The target was the bacterial endoribonuclease YoeB.

Target sequence: MAVLFPPRDDPARLIVLDEQVLADLTYWIRTEPRTAMRIVQLIEHASRDPLQGIGKPEPLKHRGADYWSRRITQEHRLVYLVRSDRVVFIQARYHY

Starting minibinder: MTLAEFKAELDKLIDSSKPSKQFARLFQIYREVIDALEDDDDDDDDDDDEYSMMGTLYRLFRRVFKSAQEGSNSYELEEKFEALMKKLMKKR

Predicted starting complex, target first:
């Protein structure tokens, strides 16, 4: 089994990328590719374990239940919504 | 397979499969990454491919593909894309 194609029987939550996150990724790929790589890593980690891990995950209680953020840089946050069956990534630019 | 060949094959795949709006956007992101990598220095041959941006994006896209395929017949697209990725990400 090739390293790049892990088994597909992982019970992890589904990943949903909102249009804003896709636009934010395109921006970072064109301007600061290291930051784009960090965002992709944060998405991967948050999708497997949304409440802990890299980027100092914090609940965003003001925004609503089950909203979370992780630090991309000092100025930028990855914002996502945790559901029982999925993680919805909402924004990967700016500090909300 | 070179990045230029991969990009050409990806374009053919998109033309032939008429992907959903979400798939088309994910493929556009892949093209942007390829363009950025083609502009970089090519001294990456000692790096672990598992953690490269192309490999990381592939692992992410597999999970997004599953989500995006609800209610569509995109299995053929996913299989063809996976085959292209295997050719691109061969071990150095």
């Amino acid at each position: 089994m090739a390293v790049l194609f892990p088994p597909r029987d992982d019970p992890a939550r589904l990943i949903v990328l909102d249009e804003q996150v896709l636009a934010d990724l395109t921006y970072w790929i064109r301007t600061e590719p290291r930051t784009a790589m960090r965002i992709v890593q944060l998405i991967e980690h948050a999708s497997r374990d949304p409440l802990q891990g890299i980027g100092k995950p914090e609940p965003l209680k003001h925004r609503g239940a089950d909203y979370w953020s992780r630090r991309i840089t000092q100025e930028h946050r990855l914002v996502y919504l945790v559901r029982s069956d999925r993680v919805v990534f909402i924004q990967a630019r700016y500090h909300y | 397979m070179t990045l230029a060949e991969f990009k050409a094959e990806l374009d053919k795949l998109i033309d032939s499969s008429k992907p959903s709006k979400q798939f088309a956007r994910l493929f556009q992101i892949y093209r942007e990454v390829i363009d950025a990598l083609e502009d970089d220095d090519d001294d990456d041959d000692d790096d672990d491919d598992e953690y490269s941006m192309m490999g990381t994006l592939y692992r992410l896209f597999r999970r997004v593909f599953k989500s995006a395929q609800e209610g569509s017949n995109s299995y053929e697209l996913e299989e063809k894309f996976e085959a292209l990725m295997k050719k691109l990400m061969k071990k150095r």

All structures and binding effects described here were computed, not measured, and may be mistaken.

## Step 1: E32D

E32D left computed binding about the same. In the binder's second helix, E32 had packed against target T26 and formed a salt bridge with target R30. The shorter aspartate lost the packing but kept the bridge, suggesting that charge mattered more here than length. The starting design remained the current lead.

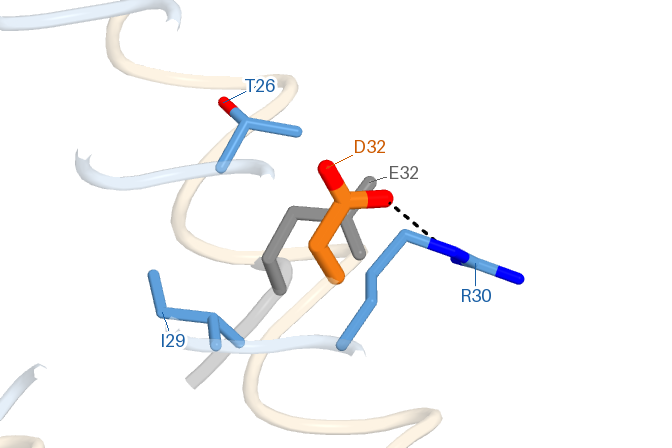
E32D beside target T26, I29 and R30, with the old side chain in gray, the new one in orange and target residues in blue. The close-ups each come from a single predicted structure, whose polar contacts are dashed; the discussion ignores those that don't recur across predictions.

## Step 2: Q22H

With Q22H, the design ranked about level with the current lead. Q22, also in the second helix, had only grazed target L17. The histidine variant could not be placed reliably on the target, so its contacts were uncertain. The mutation was not kept.

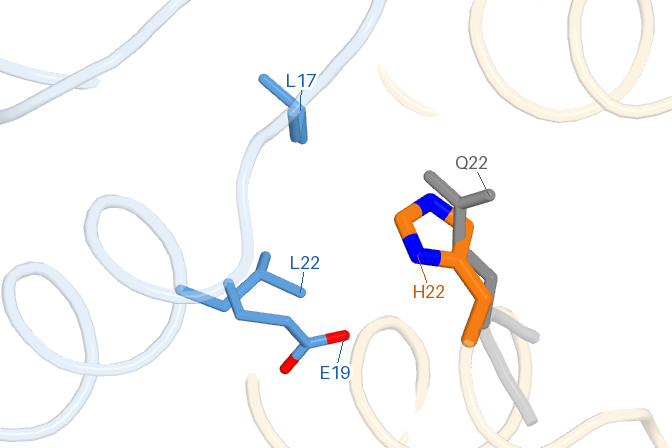
Q22H with target L17, E19 and L22.

## Step 3: V33L+L57A

V33L+L57A gave a far better predicted binder. In the second helix, leucine at 33 packed against target I29, as valine had. In the third, L57 had rested on target V40, whereas alanine only brushed target M37 and V40.

The binder also shifted on the target. Its A36 now packed against target P33, its L37 against M37 and its L60 against E44, while binder T56 left target V40 and binder R59 lost its salt bridge to target E44. A larger side chain on one helix and a smaller one on the other may have let the pair settle more closely onto this largely nonpolar surface, although neither mutation was tested alone. Both were carried forward in the current lead.

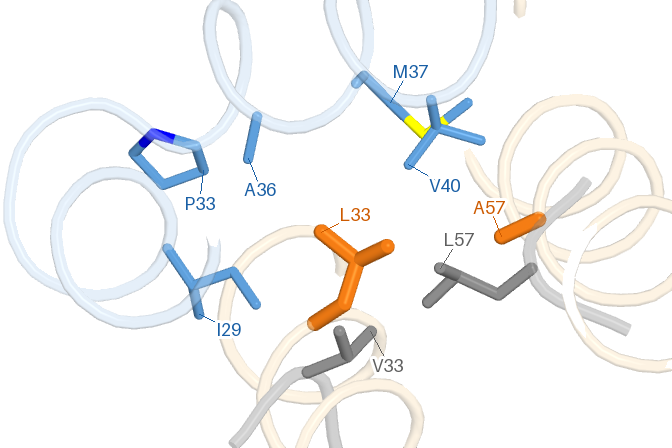
V33L+L57A with target I29, P33, A36, M37 and V40.

## Step 4: D48E

Computed binding went up with D48E. The position lay in the binder's acidic loop between the second and third helices, and neither side chain made a lasting contact with the target. The charge was unchanged, and the contacts did not explain the gain. D48E joined the current lead.

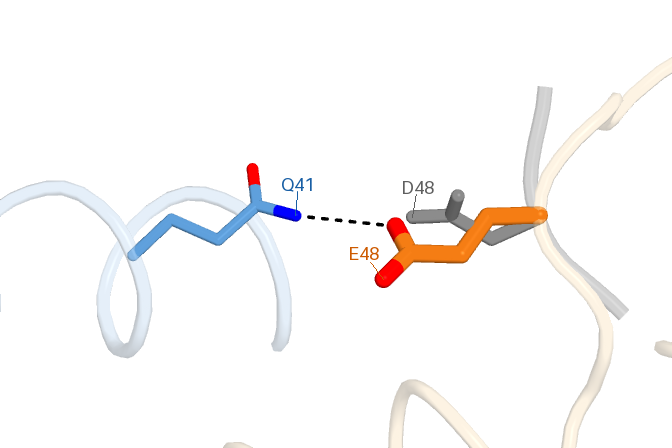
D48E with target Q41.

## Step 5: R25Y+D40A

R25Y+D40A ranked lower than the current lead. Both mutations removed a salt bridge from the second helix. Tyrosine at 25 kept the arginine's packing against target L22 but could not replace its charge pairing with target E19, and alanine at 40 gave up the aspartate's bridge to target R34. Binder L26 gained a contact with target L22. The lost bridges probably outweighed that gain, though their separate costs were unknown. The pair was dropped.

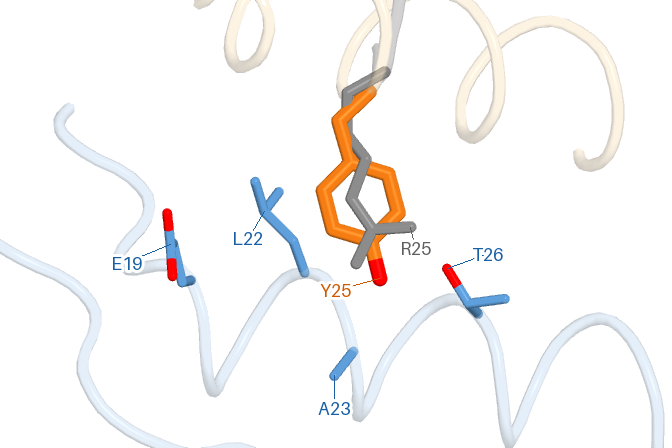
R25Y with target E19, L22, A23 and T26.

## Step 6: E32Y+L33S

E32Y+L33S was far inferior by the score. In the current lead, E32 paired with target R30 and L33 packed against target I29. The variant had no dependable modelled position, so its new contacts could not be read. Tyrosine lacks the negative charge and serine offers little nonpolar surface, so either or both could have been responsible. Neither was kept.

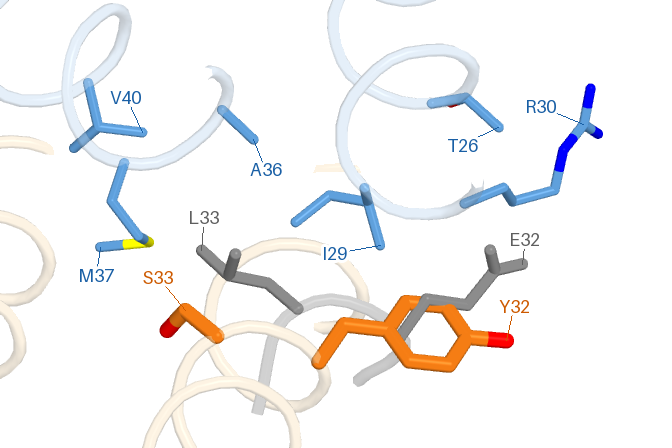
E32Y+L33S with target T26, I29, R30, A36, M37 and V40.

## Step 7: I29V

I29V lowered computed binding. Binder I29, in the second helix, had packed against target L22. The valine, one carbon smaller, met target L25 instead, and binder L26 came into contact with target L22. Isoleucine seemed to fill this nonpolar patch better, and it stayed in the current lead.

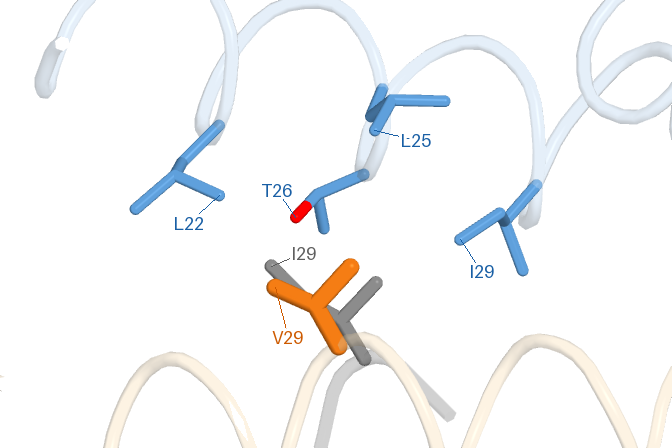
I29V with target L22, L25, T26 and I29.

## Step 8: E32R

E32R made a poorer predicted binder. The charge reversal removed the salt bridge to target R30, and the arginine made only glancing contact with target T26 and I29. Elsewhere, binder R63 was no longer close to the like charge of target R48, but any relief was evidently too small to compensate. As in step 1, the result pointed to the value of an acid opposite R30. The current lead was unchanged.

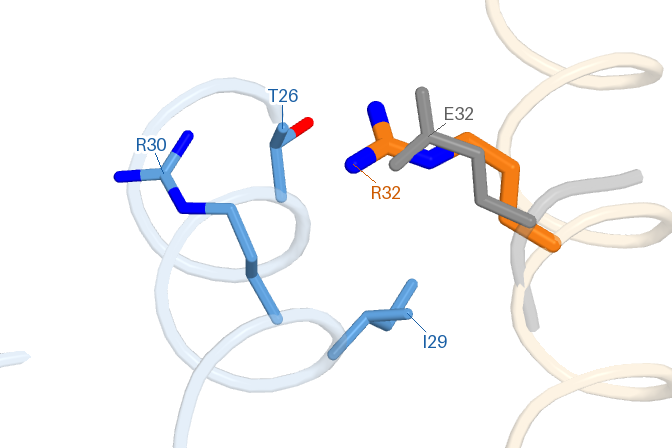
E32R with target T26, I29 and R30.

## Step 9: R62Y

The design carrying R62Y ranked lower. R62, in the third helix, had sat near target R8, a pairing of two positive charges. Tyrosine removed that pairing and made no persistent target contact, while binder L60 gained packing against target I15. These changes looked harmless or helpful and did not account for the decline. R62 was retained.

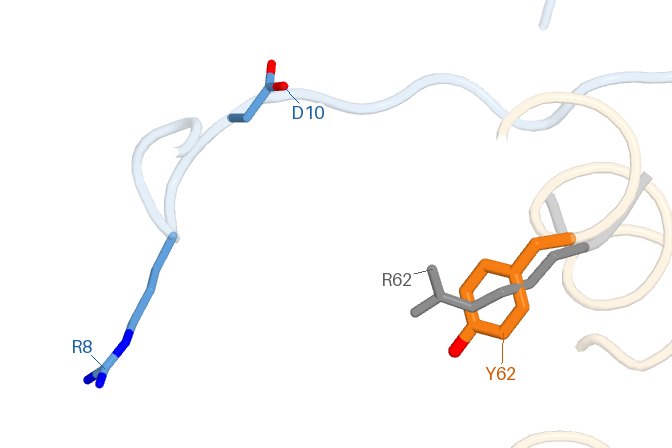
R62Y with target R8 and D10.

## Step 10: E32I

With E32I, computed binding went down sharply. Isoleucine packed against target I29 but could not form the bridge to R30. Binder L33 gained a contact with target M37, while binder A36 and T56 lost theirs with target P33 and M37, respectively, and binder R59 came near the like charge of target R48. Nonpolar packing appeared to be a poor substitute for the charge pair, and the mutation was discarded.

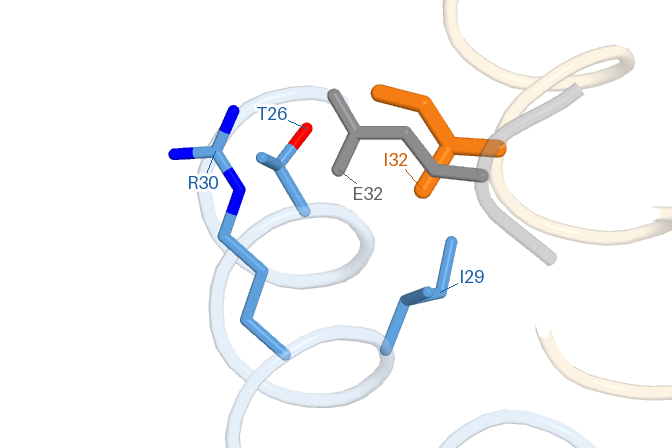
E32I with target T26, I29 and R30.

## Step 11: D45Y+R63Y

D45Y+R63Y was inferior by the score. Loop position 45 had no stable target contact with either side chain. R63, in the third helix, had hydrogen-bonded to target S47 and the backbone of target R13 and packed against target I15, despite lying near target R48. Tyrosine packed against target D10, P11 and I15 but made neither hydrogen bond, and binder R59 moved against the positively charged target R8. The lost hydrogen bonds were a plausible cause, but an effect of D45Y could not be excluded. Neither mutation was adopted.

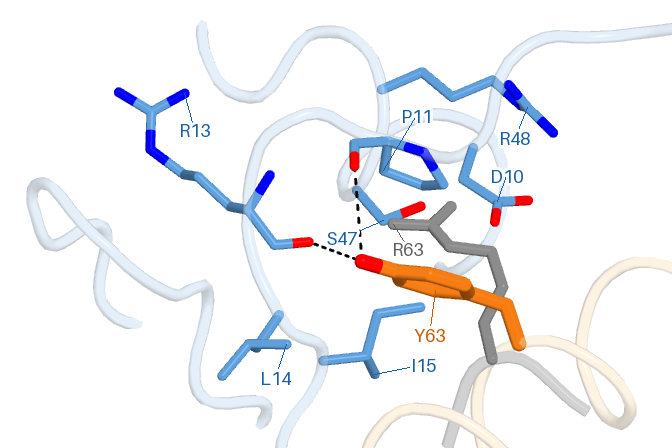
R63Y with target D10, P11, R13, L14, I15, S47 and R48.

## Step 12: M53K

M53K yielded a better predicted binder. In the third helix, lysine packed against target M37 as methionine had, and binder L33 gained a contact with the same residue. Lysine's long hydrocarbon stem can cover a nonpolar neighbor while its charged tip stays in water, which may have suited this site. The added L33 packing may also have helped. M53K was carried into the current lead.

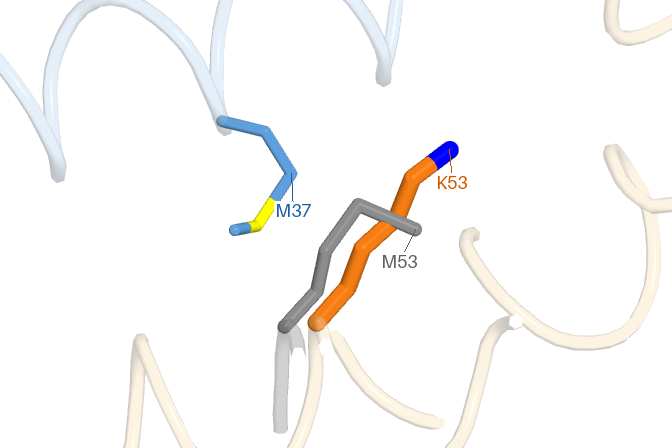
M53K with target M37.

## Step 13: R63A

Computed binding fell with R63A. Alanine made only faint contact with target I15 and lost the hydrogen bonds to target S47 and the R13 backbone. Together with step 11, this suggested that the arginine's reach and hydrogen bonding were worth more than the cost of sitting near target R48. The current lead kept R63.

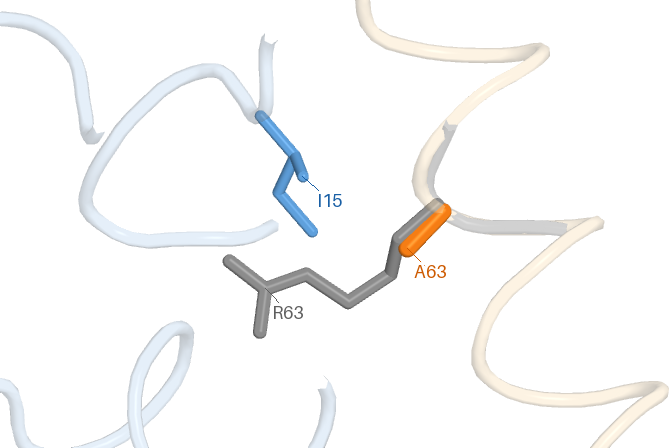
R63A with target I15, with the old binder laid onto the new pose.

## Step 14: Q22H

Q22H, now made on the current lead, again left the ranking essentially unchanged. The glutamine had no sustained target contact, and histidine only skimmed target L17 and L22. Binder L26 gained packing against target L22, with no evident benefit. Position 22 appeared peripheral to the interface, and the glutamine stayed.

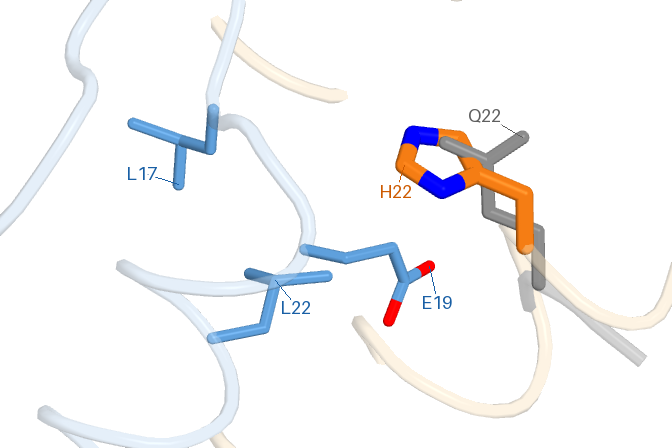
Q22H with target L17, E19 and L22.

## Step 15: D11S+S67T

D11S+S67T ranked below the current lead. Position 11, in the first helix, had no regular target contact before or after. S67, in the third helix, had packed against L14 and I15 on a target strand and hydrogen-bonded to the I15 backbone. Threonine kept both interactions with I15 but lost L14, while binder L26 gained a contact with target L22. Threonine's extra methyl group may have fitted less well against the strand, but it was not tested apart from D11S. Both mutations were set aside.

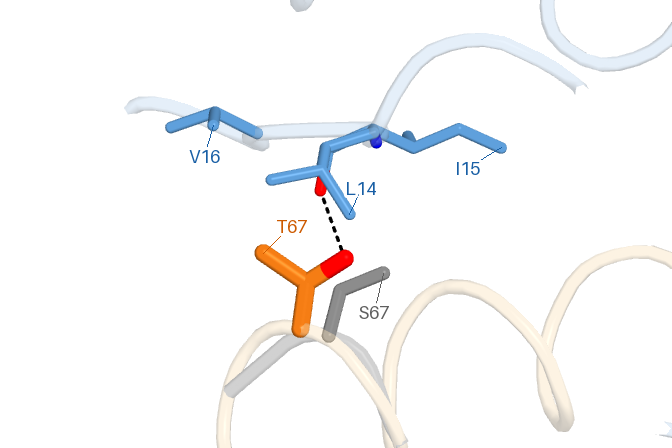
S67T with target L14, I15 and V16.

## Step 16: E32Y

E32Y on its own gave a much poorer predicted binder. Tyrosine packed against target I29 in place of the salt bridge to R30. Binder L60 and E70 gained contacts with target E44 and L14, respectively, while binder L33 lost target M37 and binder R63 moved away from target R48. The large decline echoed E32I and suggested that E32Y alone could have explained step 6, leaving the effect of L33S unresolved. The mutation was not kept.

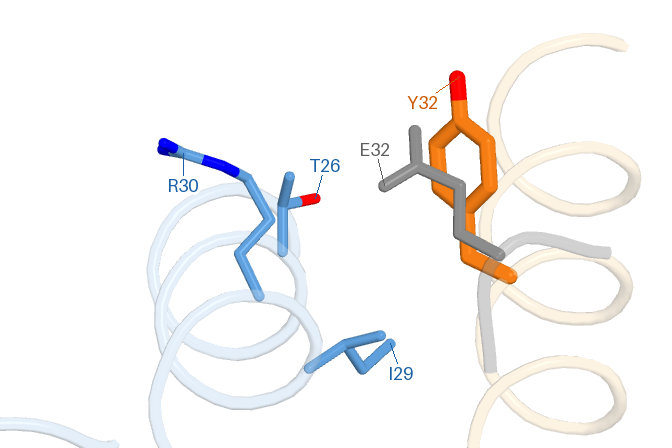
E32Y with target T26, I29 and R30.

## Final design and target preferences

The best design was the one from step 12, carrying V33L+L57A+D48E+M53K. It ranked far higher than the start, and its interface was predicted with confidence.

Final sequence: MTLAEFKAELDKLIDSSKPSKQFARLFQIYRELIDALEDDDDDDDDDEDEYSKMGTAYRLFRRVFKSAQEGSNSYELEEKFEALMKKLMKKR

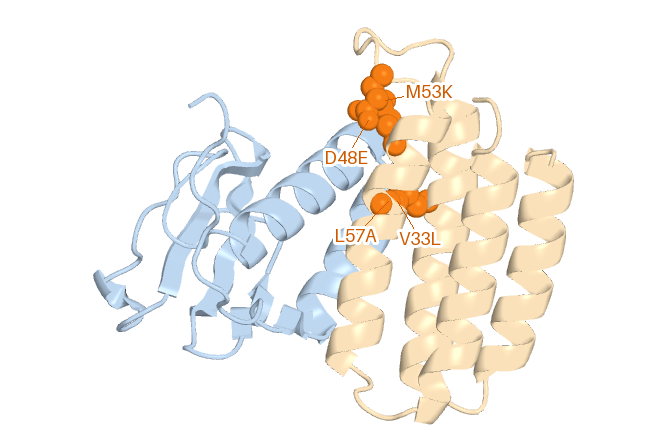
The whole final complex, with the target in pale blue, the binder in pale orange and side chains that differ from the start as orange spheres.

The predictions favored a nonpolar core formed by the binder's second and third helices. Binder I29 covered target L22, L33 met target I29 and M37, and A36 met target P33. Binder L37, T56 and the stem of K53 gathered around target M37, while L60 packed against target V40 and I43, and V64 against target I15 and L17. Fit seemed to matter more than bulk: isoleucine was preferred to valine at 29, yet the largest gain paired leucine at 33 with a small alanine at 57.

Around this core, the predictions favored matched charges and hydrogen bonds. The clearest preference was for an acid at binder position 32, opposite target R30, where glutamate and aspartate performed similarly. Binder R25 paired with target E19, and binder D40 and D44 with target R34, although none of these was tested alone. Arginine at 63 hydrogen-bonded to target S47 and the R13 backbone, and serine at 67 to the I15 backbone. Glutamate at 48 and arginine at 62 were also preferred, for reasons the contacts did not reveal.

The predictions argued against nonpolar, aromatic or basic replacements at 32, against trimming I29 or R63, and against trading salt bridges or hydrogen bonds for extra packing. Removing an arginine merely because it lay near a positive charge on the target did not improve computed binding.